The binder covers a patch of a bacterial DJ-1/PfpI family protein where several loops meet the neighboring helices. It is a 94-residue minibinder, and most of its starting contacts come from its first helix. All structures and binding outcomes here are computed, and none comes from an experiment.

Target sequence: MYCIILGNNFEDVEALAVIDILRRAKIPVEIFGVGSDKIKSRSNIIYFTEKVFMSEKDIDPSKYEGILLPGGPGVGELAENNELLKIIREFNRQKKLIFAICAAPLLLDKAGVLEGKKYTSYPGTEIKSGTFVDRKVVIDENIITSKGVGTALDAALKLVEVIKSKEEAMQLAEKIVYENYSRD

Starting binder: QSDESFELLKLMVYWFLVFYFDMSFDDAKAMAEELAEEIKEEREENGESGSTTFNTVKYYTLELLEDAGYDVGYYDYYFDDDDDDDRRRRRRRR

Modelled complex:
């Protein structure tokens, strides 16, 4: 089971690409709204979420194998949410999967989990810790990062590859008509 | 704390400029520095400080861009009767 965290002004395509692709691969994803079960995205669409995140107590780390953090300009607010930063730290302490895309790698920096790690992010989201790598998807141990909307499908397929297998990711890429998915 | 809040404010202005205004990364960085200072000053005049929301940043940034002569007409219908109407009323003086 994986949890995805939707805050106000989250990036629609990044969140939906991850949710849709993981669920196609039969990877369970539970959707949390920060502070509400009604979250307005950066494109002004209201999404109803399955659960509400108010504090670290709302996410039991033993129930989840990883946390998924979509980007968008709302990350600025989330960067000051200490309850979310606590959960990110706990997932990292347990070496559980942490995925962050676009602006969301800033949350990893604020949580203090990027020290000595390679990562990528949205251009101009300068992060003070870790080592930036200019690639569509960067994997360093349990931490997986990606650049933004244009790399969201690459990132989602890479998540399937890491969670399931490269063969399953390639078969899924073919079924969704994703041409030339990288084998590496 | 206030320095971290200001850095986040600059990032939110930067994200607004690149995500919504199709501004180059370099131009957005330069403009975000200037606009964030103006937004910080306006918030302090209104008795606000520290953390803010991206919706608040959108309101202040759009007003400042309009004052500087940018076309913001596409975004007017997104903000009319929005949840942050009180902030818009405070900024729209006659």
């Amino acid at each position: 089971m994986y949890c995805i965290i939707l805050g106000n002004n989250f990036e629609d395509v990044e969140a939906l690409a991850v949710i849709d692709i993981l669920r196609r691969a039969k990877i369970p994803v539970e959707i949390f709204g920060v502070g509400s079960d009604k979250i307005k995205s950066r494109s002004n669409i209201i999404y109803f979420t399955e659960k509400v995140f108010m504090s670290e107590k709302d996410i039991d780390p033993s129930k989840y194998e990883g946390i998924l953090l979509p980007g968008g300009p709302g990350v600025g607010e989330l960067a000051e949410n200490n309850e979310l930063l606590k959960i990110i730290r706990e997932f990292n302490r347990q070496k559980k999967l942490i995925f962050a895309i676009c602006a969301a790698p800033l949350l990893l920096d604020k949580a203090g989990v990027l020290e000595g790690k390679k990562y990528t992010s949205y251009p101009g989201t300068e992060i003070k810790s870790g080592t930036f790598v200019d690639r569509k998807v960067v994997i360093d141990e349990n931490i997986i990062t990606s650049k933004g909307v244009g790399t969201a499908l690459d990132a989602a397929l890479k998540l399937v590859e890491v969670i399931k297998s490269k063969e399953e990711a390639m078969q899924l890429a073919e079924k969704i008509v994703y041409e030339n998915y990288s084998r590496d | 704390q206030s320095d971290e809040s200001f850095e986040l404010l600059k990032l939110m202005v930067y994200w607004f400029l690149v995500f919504y205004f199709d501004m180059s990364f370099d131009d957005a960085k330069a403009m975000a520095e200037e606009l964030a200072e103006e937004i910080k000053e306006e918030r302090e005049e209104n008795g606000e400080s520290g953390s803010t929301t991206f919706n608040t940043v959108k309101y202040y940034t759009l007003e400042l861009l309009e004052d500087a002569g940018y076309d913001v007409g596409y975004y007017d219908y997104y903000f009319d009767d929005d949840d942050d109407d009180d902030r818009r009323r405070r900024r729209r003086r006659r």

Each step makes mutations in the binder and compares the result with the reference, the best design up to that point.

If F19M, F25I and F54I are made, binding is predicted to be poorer. Binder M19 and I54 keep the contacts of the phenylalanines they replace, but I25 touches only target P123, where F25 also reaches Y122. Losing that aromatic packing may contribute, though the mutations are not separated.

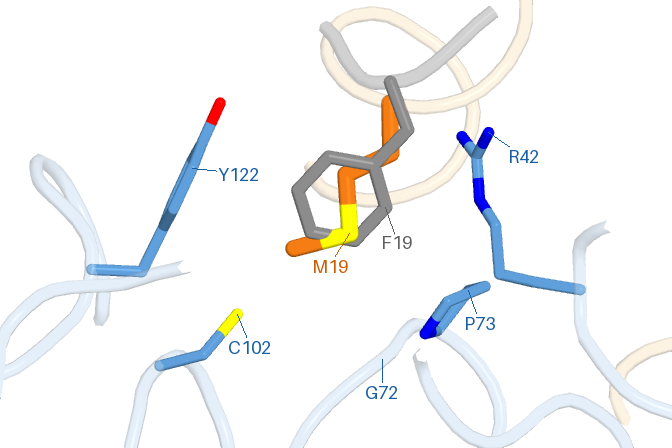
F19M beside target R42, G72, P73, C102 and Y122, with the old side chain gray, the new one orange and target residues blue. In every panel, a dashed line is a polar contact in that particular model; the text follows the consensus of the predictions, so the two can differ.

The predicted effect of F25Y with S49D on binding is about nil, and the reference stands. In the binder's second helix, Y25 rests on target Y122 and P123 as phenylalanine does, so the extra hydroxyl seems tolerated. Binder loop position 49 has no lasting contact in either form.

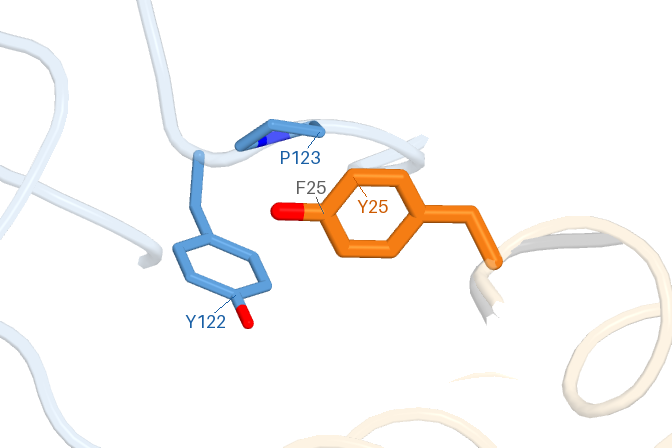
F25Y beside target Y122 and P123.

Should F19I and T52V be made, recognition of the target is expected to continue much as before, so neither is kept. Binder I19 packs against target R42 and P73 but gives up G72, Y122 and the backbone hydrogen bond to R42, suggesting some latitude among hydrophobic residues here. Binder position 52 only grazes the target either way.

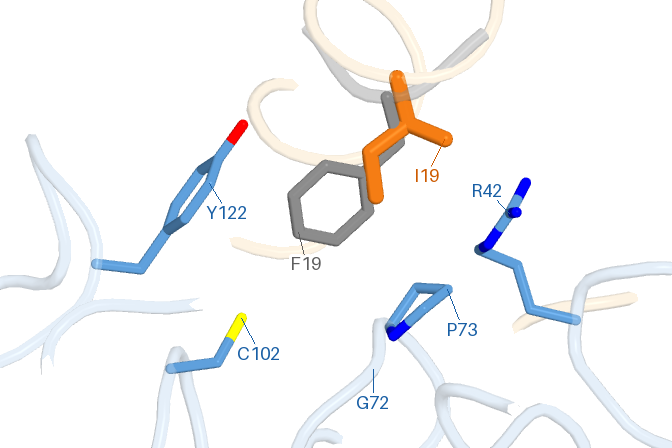
F19I beside target R42, G72, P73, C102 and Y122.

Once Y14H, Y20F and F25L are introduced, the design becomes a far weaker binder in the prediction, with no reliable placement on the target. In the reference, binder Y14 and Y20 hydrogen-bond to the backbone of target P123 and R42 respectively, while F25 lies against Y122 and P123. Altering these contacts together may be too much, but no single cause can be identified.

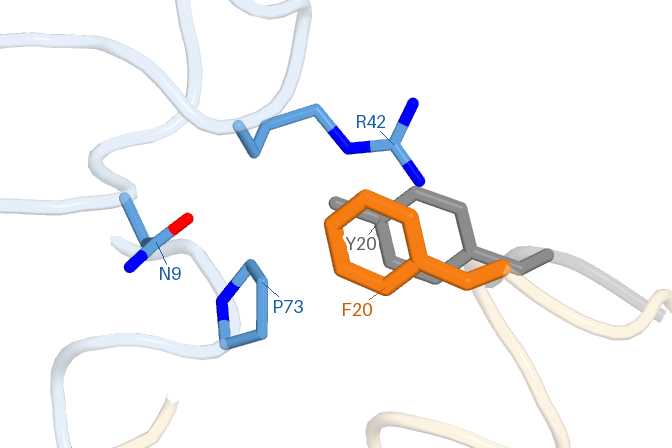
Y20F beside target N9, R42 and P73.

With M31A and E38K, the binder appears in the model to bind about as tightly, and the reference is unchanged. Both positions are in the binder's second helix and make no stable contact before or after, which probably explains the indifference.

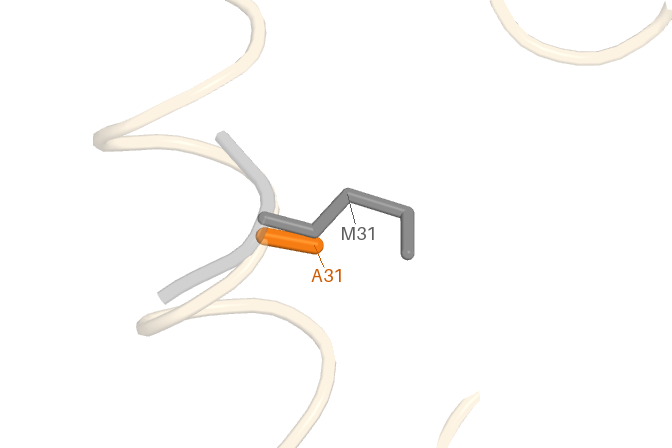
M31A, with no target residue close enough to draw.

If S5Y, Y14W and F54M are made, predicted binding is poorer. Binder Y5 gains packing against target E80, and M54 retains the contacts with N9, P73 and E77. Binder W14 touches target Y122 and G124 but loses both the packing and the hydrogen bond at P123. The missing tyrosine hydroxyl is a plausible cause, though not an isolated one.

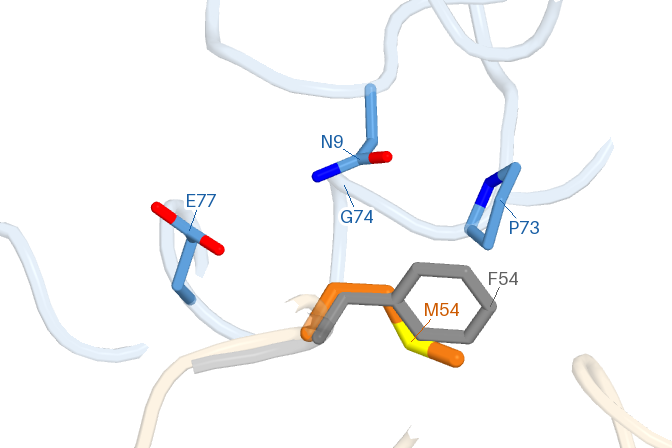
F54M beside target N9, P73, G74 and E77.

The computed effect of W15R, V18Q and Y20L on binding is strongly unfavorable, and no dependable complex emerges. In the reference, binder W15 lies against target P73, V75, G76, A103 and L106, and V18 against Y122. Charged and polar replacements likely suit this nonpolar surface badly, and leucine cannot supply binder Y20's side-chain hydrogen bond.

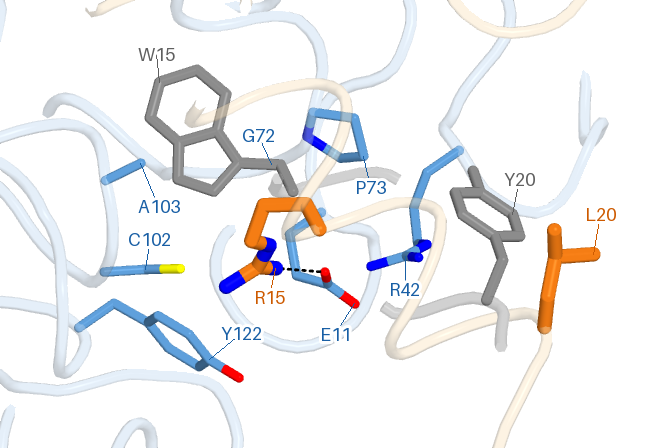
W15R and Y20L beside target residues including R42, P73, A103 and Y122.

Should F19K and F25Q be made, recognition is predicted to deteriorate sharply, leaving the binder's position uncertain. Both phenylalanines normally pack against target Y122 and a proline, P73 for F19 and P123 for F25. Polar replacements probably lose this hydrophobic fit, and the lysine would bring positive charge near target R42.

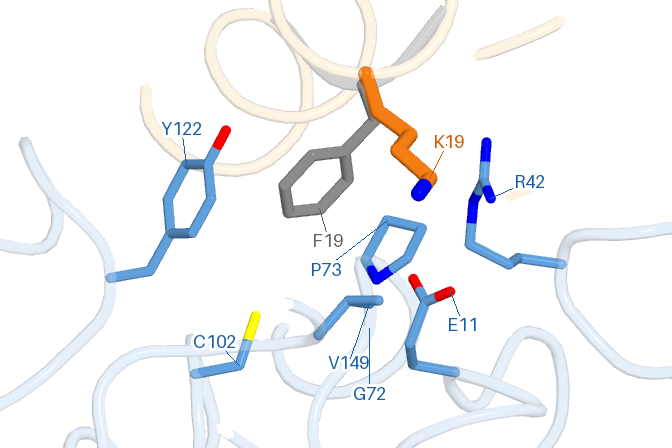
F19K, with the variant laid onto the earlier design's pose, beside target residues including R42, P73 and Y122.

Once Y14W and F19Y are introduced, the design is modelled as a much weaker binder that finds no convincing pose. Y14W still allows a pose in the earlier step that includes it, which casts some suspicion on F19Y. Its hydroxyl may be hard to accommodate among target G72, P73 and Y122, but the other mutations in the two steps differ.

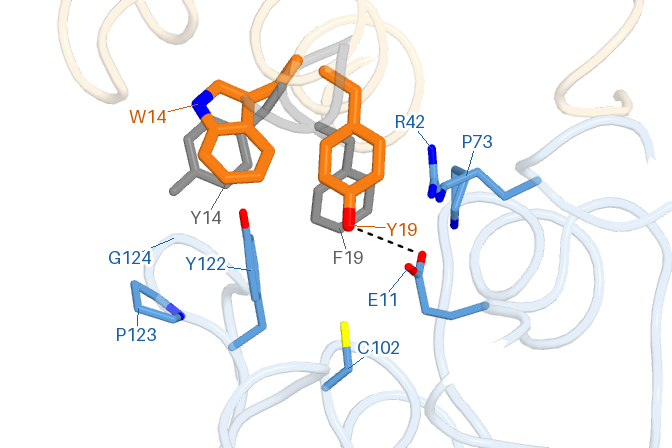
F19Y and Y14W beside target residues including R42, P73, Y122 and P123.

With E4D, S5D and Y20R, the binder appears to bind less tightly in the prediction. Binder D4 gains a salt bridge to target K128, but D5 sits near the like-charged target E80. Binder R20 keeps the hydrogen bond to the backbone of target R42 while placing one positive charge beside another. The repulsions may outweigh the new attraction.

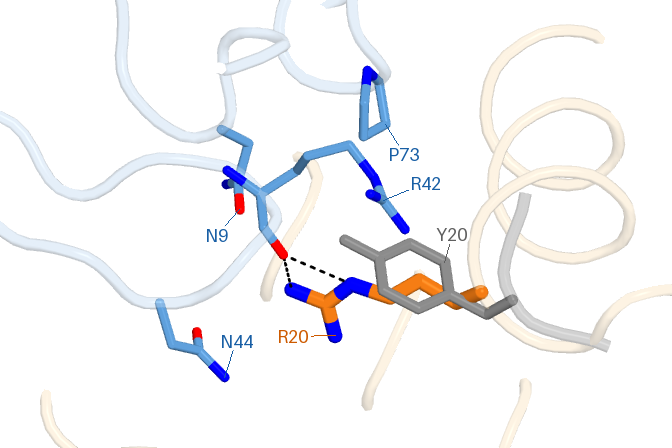
Y20R beside target N9, R42, N44 and P73.

If L8F and F54W are made, binding is expected to be far poorer, and the model cannot place the binder with confidence. In the reference, binder L8 rests on target A79 and E80, and F54, in the third helix, on N9 and P73. Both replacements are bulkier, so crowding at either site is possible.

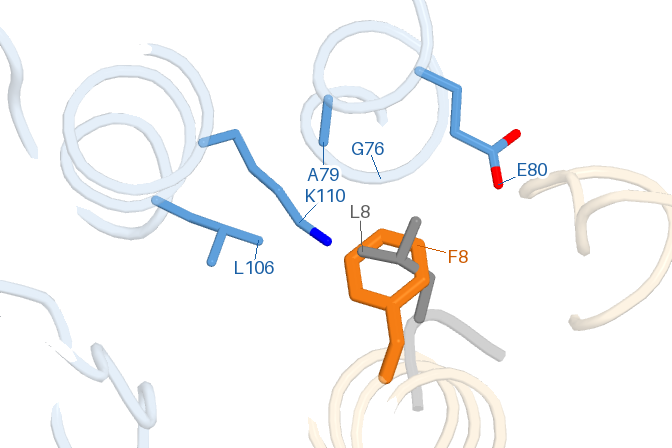
L8F beside target G76, A79, E80, L106 and K110.

The predicted effect of V18T with D85R on binding is favorable, and this design becomes the reference. Threonine is shaped much like valine, so binder T18 still packs against target Y122 while adding a hydrogen bond to it. Binder Y14 and W15 also come to touch Y122, and F19 reaches target C102. Binder position 85 has no persistent contact, making T18 the likelier contributor, although the two are not tested apart.

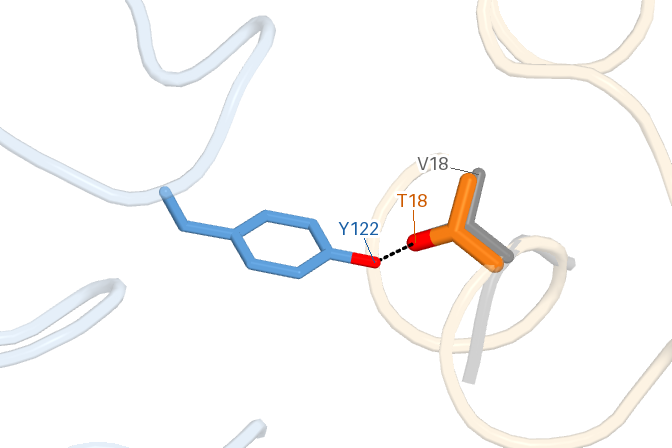
V18T beside target Y122.

Should L11A, W15T and F19M be made, recognition is expected to deteriorate. In the current reference, binder W15 packs against target P73, V75, A103, L106 and Y122 and hydrogen-bonds to T125, whereas T15 reaches only P73. Binder A11 merely brushes target L106, losing T125 and E126, and M19 lets go of C102. The smaller side chains probably leave the center of the interface underfilled.

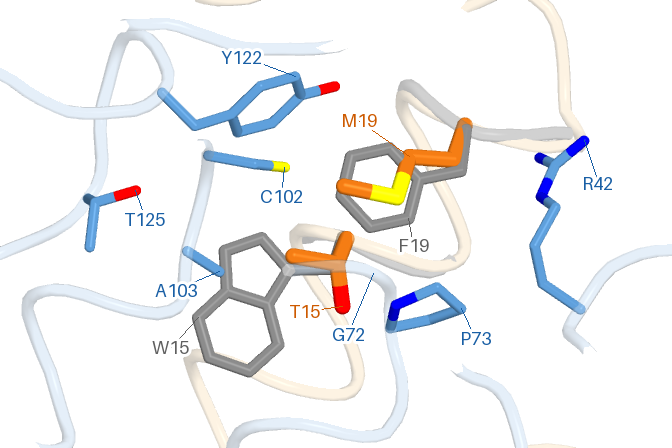
F19M and W15T beside target residues including R42, P73, A103, Y122 and T125.

Once W15T and T18V are introduced, the design becomes a far weaker binder by computation. Binder T15 again touches only target P73, V18 loses the hydrogen bond to Y122, and L11 comes away from L106 and T125. The shortfall is larger than in the previous step, which also carries W15T but retains T18. That is consistent with both the tryptophan and the threonine mattering.

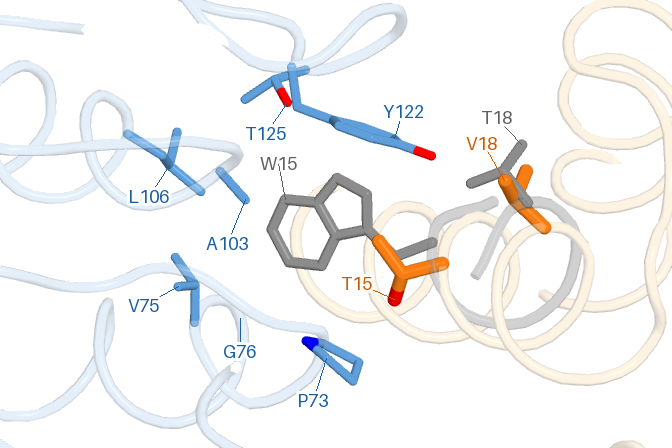
W15T and T18V beside target residues including P73, V75, L106 and Y122.

With F19M and Y20M, the binder appears in the model to bind more tightly, and both mutations pass into the reference. Binder M19 keeps the backbone hydrogen bond to target R42 and the packing on G72, P73 and Y122, but not C102. Binder M20 packs against R42 without tyrosine's hydrogen bond. These contacts do not explain the gain. F19M also occurs in two designs that fare worse, so it cannot be called helpful on its own.

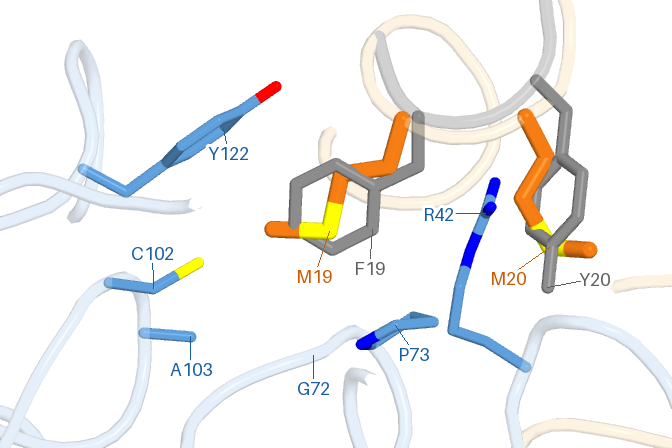
F19M and Y20M beside target residues including R42, G72, P73 and Y122.

If E7H, L11N and Y78Q are made, binding is predicted to be better, and all three are kept. Binder E7 sits near the like-charged target E126, whereas H7 hydrogen-bonds to that residue's backbone and packs against it and K128. Binder N11 trades leucine's packing on target L106 and T125 for another hydrogen bond to the E126 backbone. Binder K10 gains a salt bridge to E126, while position 78 remains marginal. Replacing repulsion with polar pairing plausibly drives the gain, though the credit cannot be divided.

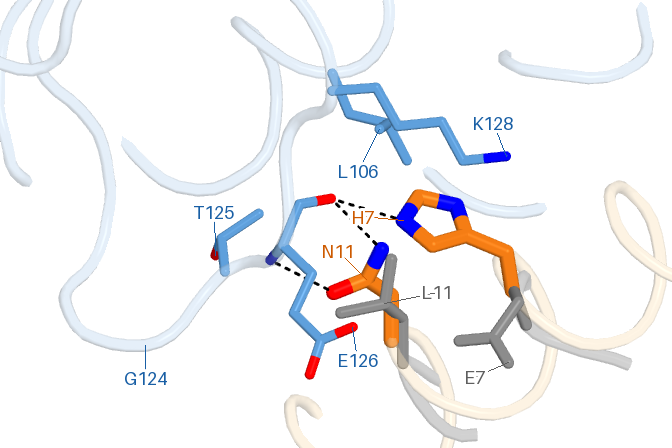
L11N and E7H beside target L106, G124, T125, E126 and K128.

This design is the best overall. It carries E7H, L11N, V18T, F19M, Y20M, Y78Q and D85R, has a confidently modelled interface, and is predicted to bind far better than the starting binder.

Final binder: QSDESFHLLKNMVYWFLTMMFDMSFDDAKAMAEELAEEIKEEREENGESGSTTFNTVKYYTLELLEDAGYDVGYYDYQFDDDDDRDRRRRRRRR

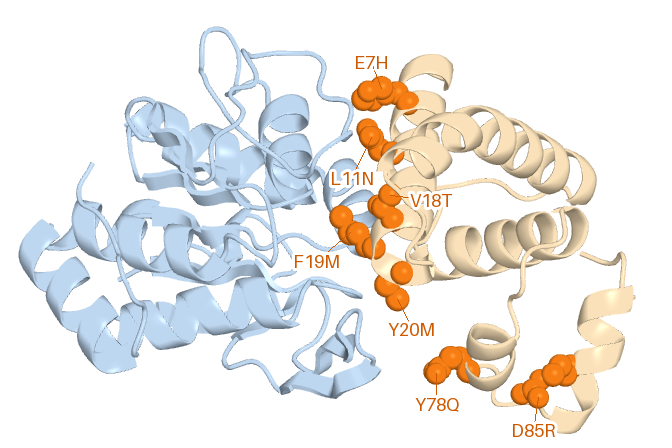
The whole final complex, with the target pale blue, the binder pale orange and side chains that differ from the start as orange spheres.

The predictions favor a hydrophobic center with polar partners along the target loop from Y122 to K128. In the binder's first helix, they favor tryptophan at 15 against target V75, A103 and L106, tyrosine at 14 bonding to the P123 backbone, and threonine at 18 bonding to Y122. Binder position 19 takes a hydrophobic side chain, with methionines at 19 and 20 the best pairing seen beside target R42 and P73. An aromatic ring at binder 25, leucine at 8 and phenylalanine at 54 complete the packing.

Around target E126, the predictions favor neutral hydrogen-bonding residues at binder 7 and 11, with lysines at 10 and 29 for salt bridges. They count against shrinking binder W15, replacing Y14, putting lysine or tyrosine at 19, enlarging 8 and 54 together, and placing like charges beside target R42, E80 or E126. Each of these preferences is inferred from mutations made in combination.